The site on this antibiotic biosynthesis monooxygenase from Eubacteriales poses a mixed chemical problem. It is a mostly helical surface where aromatic and aliphatic side chains lie among carboxylates, arginines and serines, so a binder must cover nonpolar groups without stranding the polar ones beside them.

Target sequence: MCGRGILFNVNENIVKCGLESSYIRFVRDLNRYLLAKYPNFYLGLQLYRDRSIPNVFHVIAAYRDVPGIYAVAPIISKRIGDIYESVWGNSVQRTSIVSFLNSKKINL

Starting binder, a 116-residue nanobody: QLQLVESGGGLVQAGGSLRLSCTASGSVFSMGWFRQGPGKEREFVAVIKLNLDKAYYVDSVKGRFTISRDNAKNTLYLQMNSLKSEDTAVYYCAAKTASNVKKFYWGKGTRVTVSS

Backbone model:
Amino acid sequence: MCGRGILFNVNENIVKCGLESSYIRFVRDLNRYLLAKYPNFYLGLQLYRDRSIPNVFHVIAAYRDVPGIYAVAPIISKRIGDIYESVWGNSVQRTSIVSFLNSKKINL
Amino acid sequence: QLQLVESGGGLVQAGGSLRLSCTASGSVFSMGWFRQGPGKEREFVAVIKLNLDKAYYVDSVKGRFTISRDNAKNTLYLQMNSLKSEDTAVYYCAAKTASNVKKFYWGKGTRVTVSS
Repeated sequence: MCGRGILFNVNENIVKCGLESSYIRFVRDLNRYLLAKYPNFYLGLQLYRDRSIPNVFHVIAAYRDVPGIYAVAPIISKRIGDIYESVWGNSVQRTSIVSFLNSKKINL
Repeated sequence: QLQLVESGGGLVQAGGSLRLSCTASGSVFSMGWFRQGPGKEREFVAVIKLNLDKAYYVDSVKGRFTISRDNAKNTLYLQMNSLKSEDTAVYYCAAKTASNVKKFYWGKGTRVTVSS
């Protein structure tokens, strides 16, 4: 299907000092898990580390803009949140910067 | 409701080893270890996430500590090798259930003292 759009979520994650290396490995493991579990909706993520504040990370997750995405996205989002809580609890503080459930995509 | 019972703490010389155990009374979503040194906040040590089948460690213990689980006994282990004085702390077993992932269940703790 040529021309299908992509939807993005962006999170800022502040990682407690001393956990950064394990957090990076966790993000890789999480990405592999989500690609296997939600292949029809989830396209993967990119991870960025702030150049100035080395315990600050940005996660950009991509989703297919296809029928059903708005019904499934809250389910995927809850699962991701539950995994973060179960592994890290307060050791990783997550803030939503952009959520396509809460923001309208403006085509330029 | 979930109960966690730790054992295996004690006094050990620097460079020595200890194995901590924690038995859970019911089903868990994740299990892990935290520690609290004198005058410090409780800090993350290691966790097993069951649906990822992966373990994650604080960087200061990586390569020295190994977390593992015996599912048949519902028991979590922490093998601590090459112990250092900075590892001195009360070690707490922690778990979360699937019914409320925001709630930590805590054991009473087991003391580990590493002498030089």

All structures and effects on binding described here come from computation, not experiment. Residues are numbered sequentially along each chain, not by an antibody scheme. Each candidate is compared with the parent sequence, meaning the best design up to that point.

Modeling suggests that with K54H the binder retains its affinity for the target. Lys54 rests against the target's Asp29, and histidine keeps that contact while also reaching the target's Arg25. Small adjustments elsewhere, such as binder Asn51 settling against target Tyr33, bring no net benefit. A full positive charge seems unnecessary at position 54, and the parent sequence stays as it is.

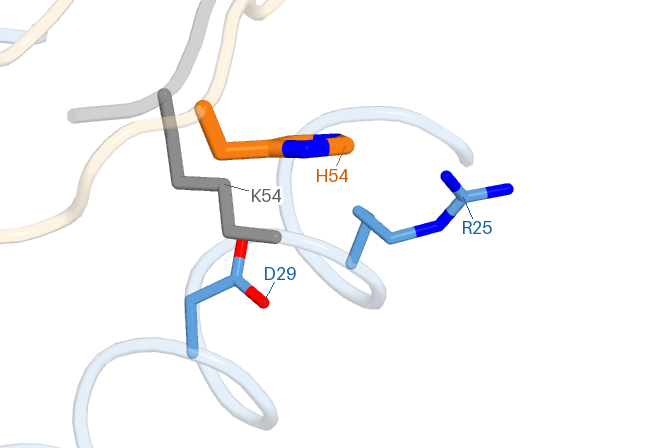
K54H, with the old side chain in gray, the new one in orange, and the target's Arg25 and Asp29 in blue. These views use one predicted model apiece and draw its polar contacts as dashes; the description keeps to bonds found in a majority of the models.

The Y56R mutation is predicted to hurt binding severely. The binder's Tyr56 lies against the target's Phe26, Val87 and Trp88 and hydrogen-bonds to its Asp29, bridging two helical stretches. Arginine could in principle pair with the aspartate, but this candidate has no reliable bound structure. A flexible, charged chain is presumably a poor substitute for a ring among these nonpolar neighbors.

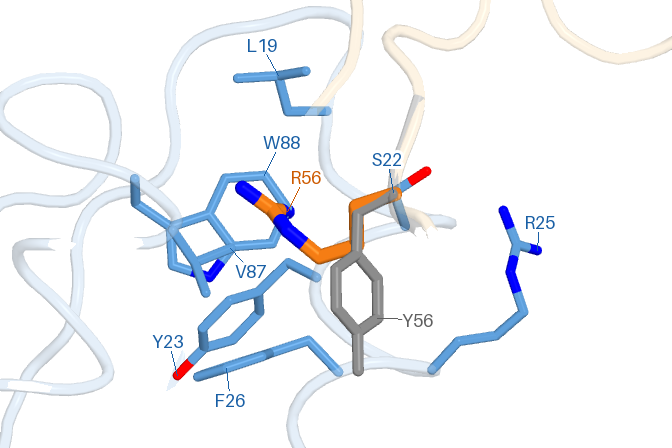
Y56R laid onto the parent's pose, near target residues including Arg25, Phe26, Val87 and Trp88.

With Y56D, the modeled complex seems far more loosely bound. The binder cannot be placed with confidence, so any explanation rests on the parent structure. Aspartate would vacate most of the space the ring fills and bring a negative charge near the target's Asp29.

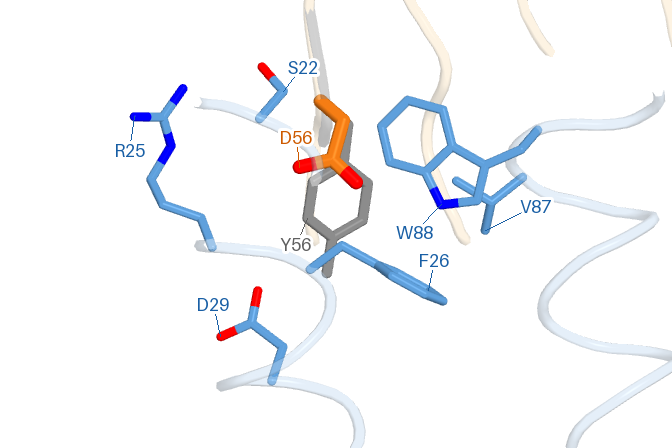
Y56D overlaid on the parent's pose, with the target's Phe26, Asp29, Val87 and Trp88.

Relative to the parent sequence, N51L is likely to be very detrimental to binding. The binder's Asn51 only grazes the target's Tyr33, Arg79 and Ile83, and the leucine variant yields no trustworthy pose. Such light contacts do not explain so large a loss, although a nonpolar side chain may be unwelcome beside a hydroxyl and a guanidinium group.

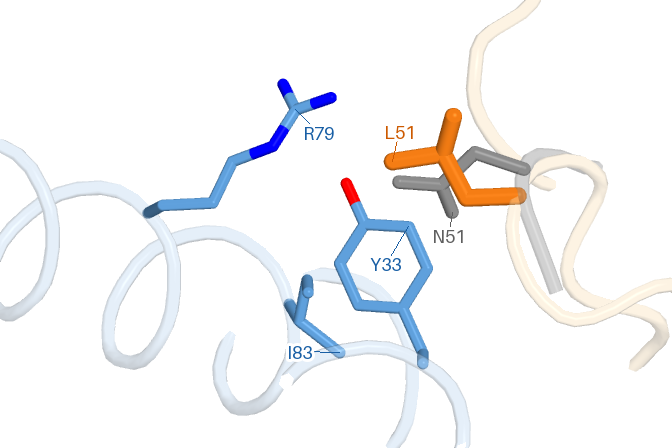
N51L beside the target's Tyr33, Arg79 and Ile83.

Upon Y56W, the binder loses much of its predicted affinity. Tryptophan is aromatic and can donate a hydrogen bond, yet no dependable binding arrangement emerges. Its larger ring may not fit where tyrosine sits among the target's Phe26, Val87 and Trp88. The starting design remains the parent sequence.

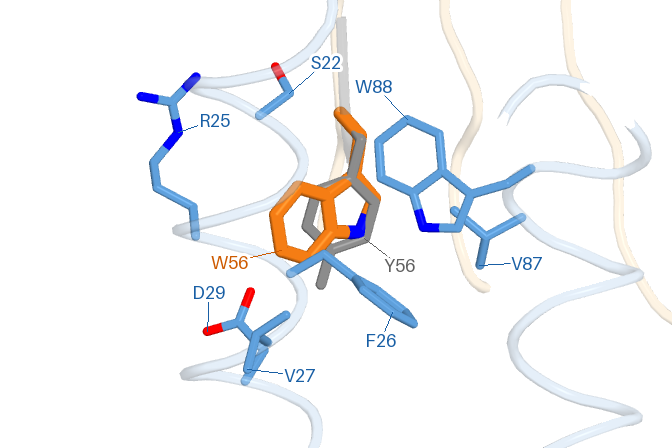
Y56W superimposed on the parent's pose, among target residues including Phe26, Asp29, Val87 and Trp88.

The K49L mutation is predicted to help binding. The binder's Lys49 lies along the target's Ile83, Ser86 and Val87 with no salt bridge to offset its charge. Leucine touches only Val87, and binder Leu52 loses contact with target Phe26, so the gain does not seem to come from broader coverage. More plausibly, it spares the cost of removing water from a charge on a largely nonpolar patch. K49L joins the parent sequence.

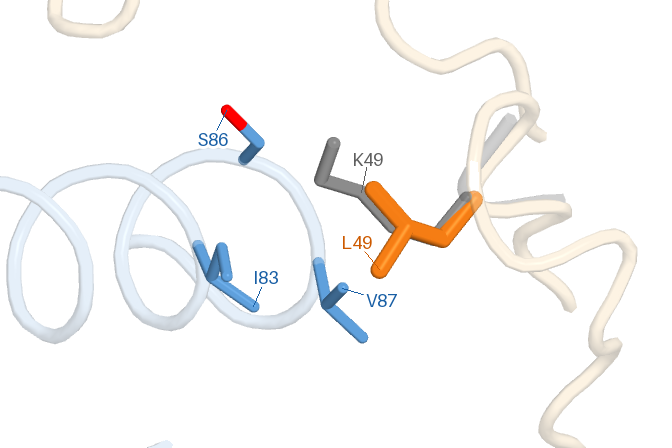
K49L with the target's Ile83, Ser86 and Val87.

With Y56L, the complex seems much more loosely bound in the model. In the updated parent, Tyr56 contacts the target's Arg25, Phe26, Val87 and Trp88 and still hydrogen-bonds to Asp29. The leucine variant has no well-defined pose, which suggests that hydrophobicity alone cannot replace a flat ring with a polar tip.

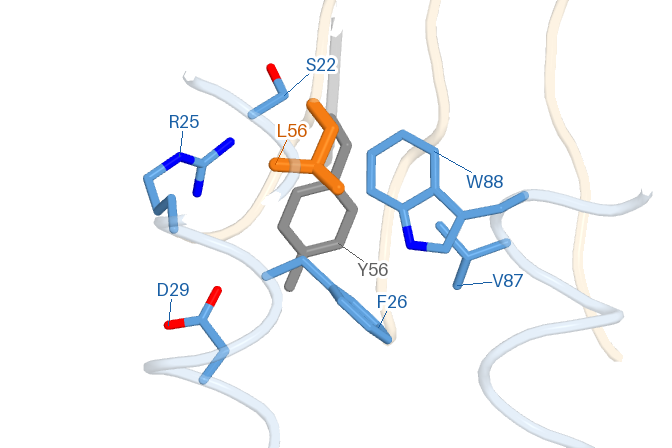
Y56L placed on the parent's pose, with the target's Arg25, Phe26, Asp29, Val87 and Trp88.

F104R is expected to be highly beneficial for binding. The binder's Phe104 makes no persistent contact with the target, whereas arginine brushes the target segment from Glu85 to Gly89. The binder's Ser30, already bonded to the backbone of target Ser86, gains a further hydrogen bond to that residue. These changes are modest for so large an effect. Replacing an unused hydrophobic group with a polar one may contribute, as may attraction to Glu85. F104R is carried forward alongside K49L.

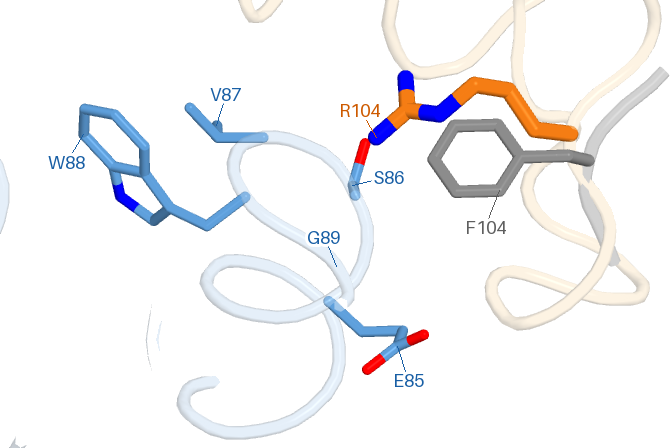
F104R next to the target segment from Glu85 to Gly89.

Modeling indicates a large loss of affinity upon R104I. Isoleucine has no lasting contact with the target, and the extra bond from binder Ser30 to target Ser86 disappears. A new salt bridge between binder Lys54 and target Asp29 does not compensate. Together with phenylalanine, this points to hydrophobic side chains being poorly suited to position 104.

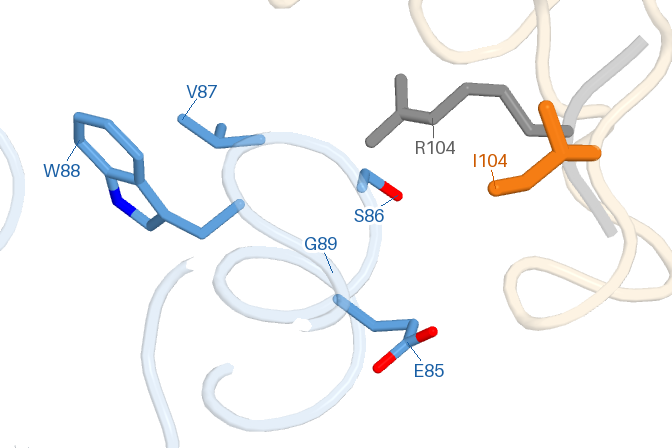
R104I alongside the target's Glu85, Ser86, Val87, Trp88 and Gly89.

The R104T mutation is computed to be roughly neutral for binding. Threonine also fails to engage the target, and the binder loses both the extra Ser30 bond and the bond from Lys96 to the backbone of target Glu85. Neither arginine's charge nor the Ser30 bond therefore appears essential, and polarity is the likelier distinction between threonine and the similarly branched isoleucine. The parent sequence keeps Arg104.

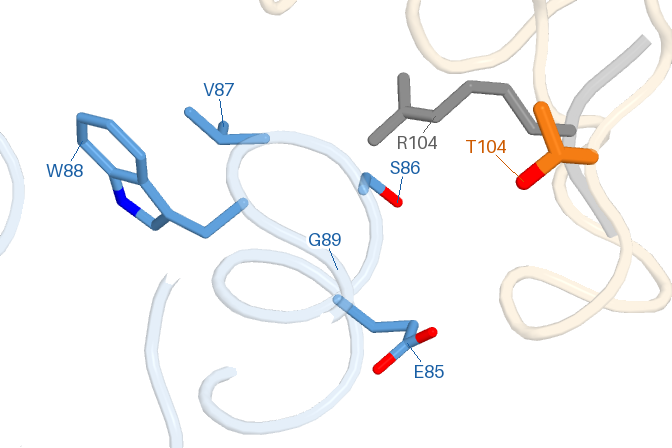
R104T with target residues Glu85 through Gly89.

With K96Q, the predicted complex seems more loosely bound. The binder's Lys96 lies against the target's Glu85 and Ser86, forming a salt bridge with the glutamate and a hydrogen bond to its backbone. Glutamine preserves the backbone bond and the Ser86 contact but gives up the ion pair and the packing against Glu85. The extra Ser30 bond also goes, but since R104T tolerates that, the missing charge is the more probable cause.

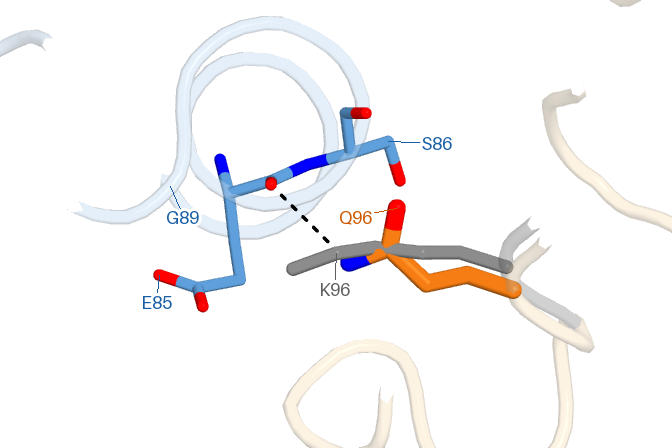
K96Q near the target's Glu85, Ser86 and Gly89.

Y56W, now on the parent carrying Leu49 and Arg104, is likely to be strongly detrimental to binding. This time there is a pose to inspect: tryptophan keeps the hydrogen bond to target Asp29 and the contacts with Phe26 and Val87, but trades Trp88 for Ile83. Elsewhere, binder Ser30 lets go of target Ser86, and binder Phe44 leaves target Leu19. New contacts from the binder's Phe29, Glu41 and Asp59 to the target's Asp82, Lys16 and Ser22, respectively, do not make up for this. The larger ring appears to shift the whole binder.

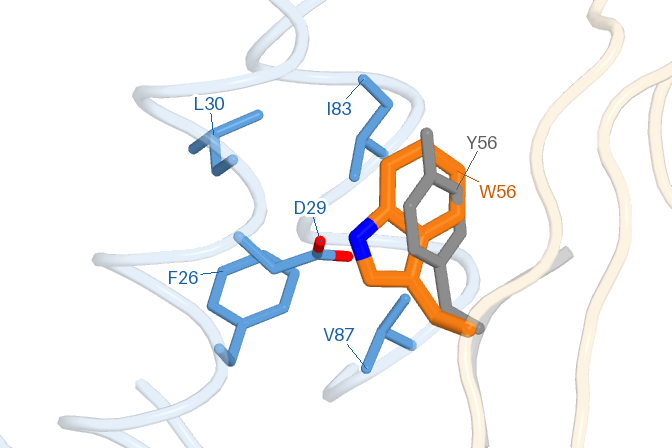
Y56W with the parent binder laid onto the new pose, showing the target's Phe26, Asp29, Leu30, Ile83 and Val87.

Modeling suggests that L52K/V101H costs the binder a great deal of affinity. Lys52 touches the target's Tyr33, as leucine does. His101 gains a hydrogen bond to target Asp82 but lacks valine's contact with Glu85, while binder Arg104 bonds to the Glu85 backbone and the extra Ser30 bond is lost. Either a charge at position 52 or poorer packing at position 101 could be responsible, and this candidate cannot separate them.

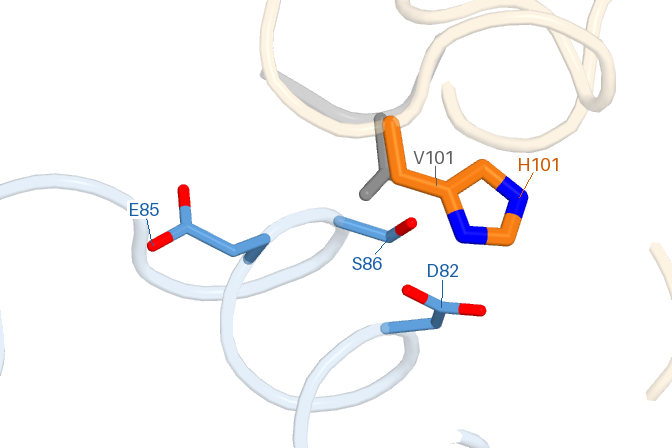
V101H with the target's Asp82, Glu85 and Ser86.

The V47L/R104Q pair is predicted to hurt binding badly. Binder position 47 contacts the target's Val87 with either side chain, and Gln104 loses arginine's light touch on the target. Binder Leu52 gains contact with target Asp29, and the extra Ser30 bond again disappears. The contacts leave the size of the loss unexplained. Tolerance of threonine at position 104 makes crowding by Leu47 a reasonable suspicion, but neither mutation is tested alone.

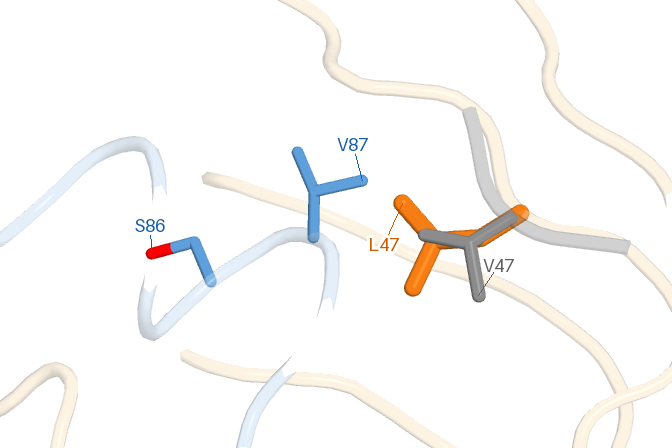
V47L beside the target's Ser86 and Val87.

With L49Q/N51Q, the modeled complex seems more tightly bound. Gln49 keeps leucine's contact with target Val87, adds Ile83 and hydrogen-bonds to Ser86, matching the original lysine's coverage without its charge. Gln51, one methylene longer than asparagine, turns a glancing approach to target Tyr33 into close contact, with hydrogen bonds to both Tyr33 and Arg79. The binder's Phe29, Phe44 and Leu52 also pick up the target's Asp82, Val87 and Phe26, respectively, although the extra Ser30 bond is lost. Long, neutral amides seem to suit this mixed surface, but the credit belongs to the pair, and both enter the parent sequence.

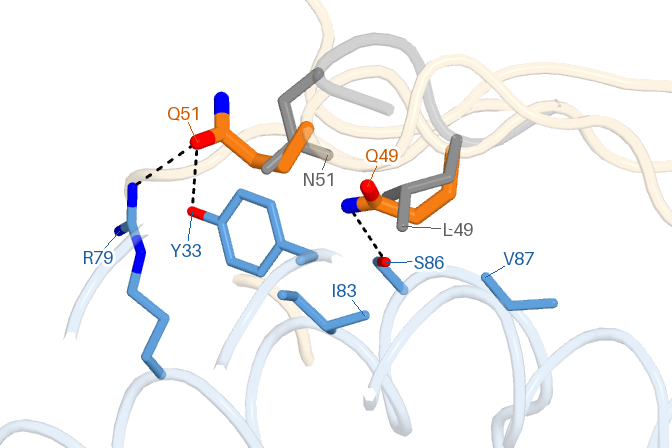
L49Q/N51Q with the target's Tyr33, Arg79, Ile83, Ser86 and Val87.

Q51H/Y56V is expected to be highly detrimental relative to this new parent. His51 still touches target Tyr33 and bonds to Arg79, but no longer bonds to the tyrosine. Val56 reaches only the target's Trp88, whereas Tyr56 also covers Ser22, Arg25, Phe26, Asp29 and Val87. The hydrogen bond to Asp29 goes, as do several contacts elsewhere, including the bond from binder Gln49 to target Ser86. The other results at position 56 suggest that valine accounts for much of the loss, though histidine may share in it.

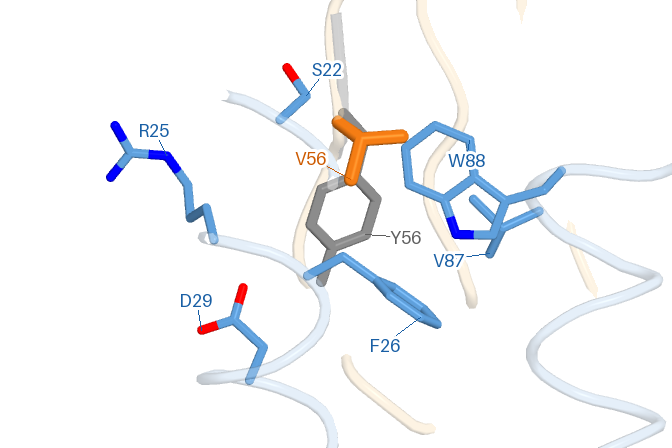
Y56V among the target's Ser22, Arg25, Phe26, Asp29, Val87 and Trp88.

Upon F29Y, the binder keeps about the same predicted affinity. Either ring lies against the target's Asp82, Ile83 and Ser86, and the added hydroxyl finds no hydrogen-bond partner on the target. A new bond from the backbone of binder Ala55 to target Arg25 makes no clear difference. The ring seems to supply what this position needs, and Phe29 stays.

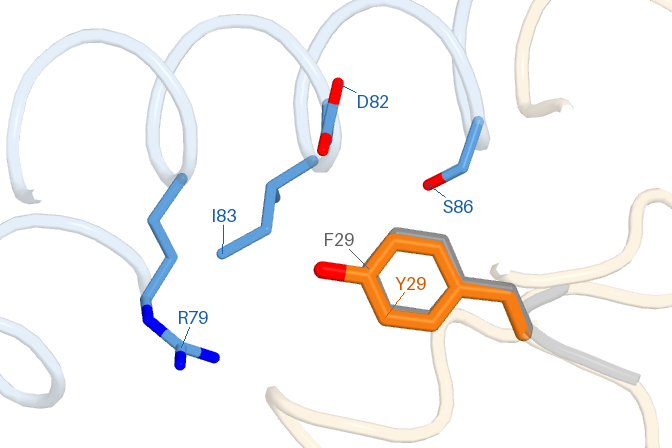
F29Y near the target's Arg79, Asp82, Ile83 and Ser86.

The Y56I mutation is computed to weaken binding greatly. Isoleucine retains the nonpolar contacts with the target's Phe26, Val87 and Trp88 but loses Ser22, Arg25 and Asp29, including the hydrogen bond. The binder's Val47 and Leu52 also part from the target's Val87 and Asp29, respectively. Touching the hydrophobic center without reaching its polar rim appears insufficient.

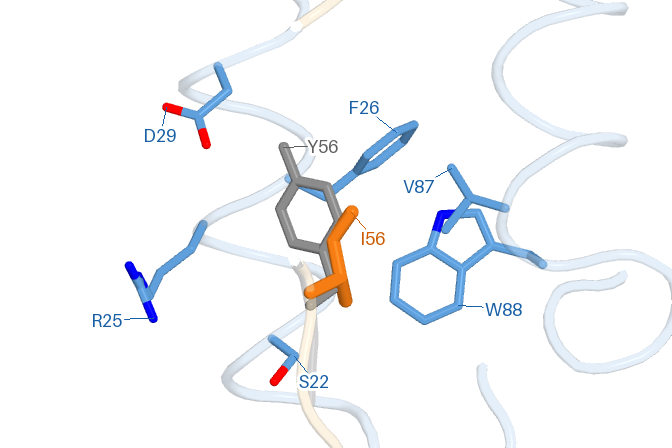
Y56I with the target's Ser22, Arg25, Phe26, Asp29, Val87 and Trp88.

The best design in the series carries K49Q/N51Q/F104R relative to the start. It is predicted to bind far better than the starting nanobody, and its interface is modeled with confidence.

Its sequence is: QLQLVESGGGLVQAGGSLRLSCTASGSVFSMGWFRQGPGKEREFVAVIQLQLDKAYYVDSVKGRFTISRDNAKNTLYLQMNSLKSEDTAVYYCAAKTASNVKKRYWGKGTRVTVSS

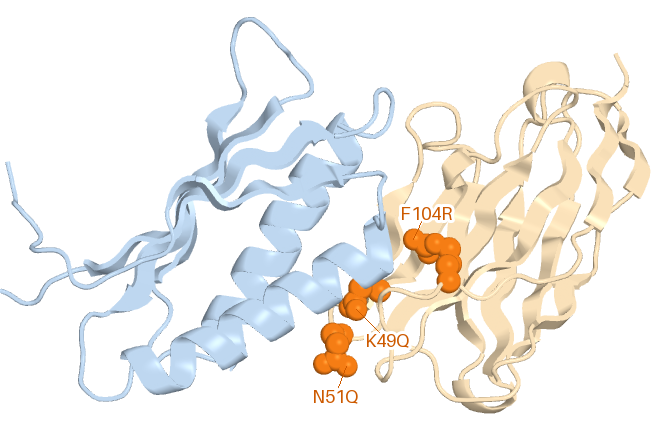
The whole final complex, with the target in pale blue, the binder in pale orange and the side chains that differ from the start as orange spheres.

The predictions favor a binder built around Tyr56, whose ring meets the target's Phe26, Val87 and Trp88 while its hydroxyl reaches Asp29. They favor an uncharged residue at binder position 49, with the best result from glutamines at both 49 and 51, which bond to the target's Ser86, Tyr33 and Arg79. Position 96 does better with lysine's positive charge facing target Glu85, position 104 prefers a polar residue such as arginine or threonine, and there is some latitude at position 29 (phenylalanine or tyrosine) and position 54 (lysine or histidine).

The same predictions argue against replacing Tyr56 with a charged, aliphatic or larger aromatic side chain, against leucine at position 51, and against phenylalanine or isoleucine at position 104. The binder's Val47, Leu52 and Val101 are best left to provide nonpolar packing, although the evidence for each comes only from paired mutations.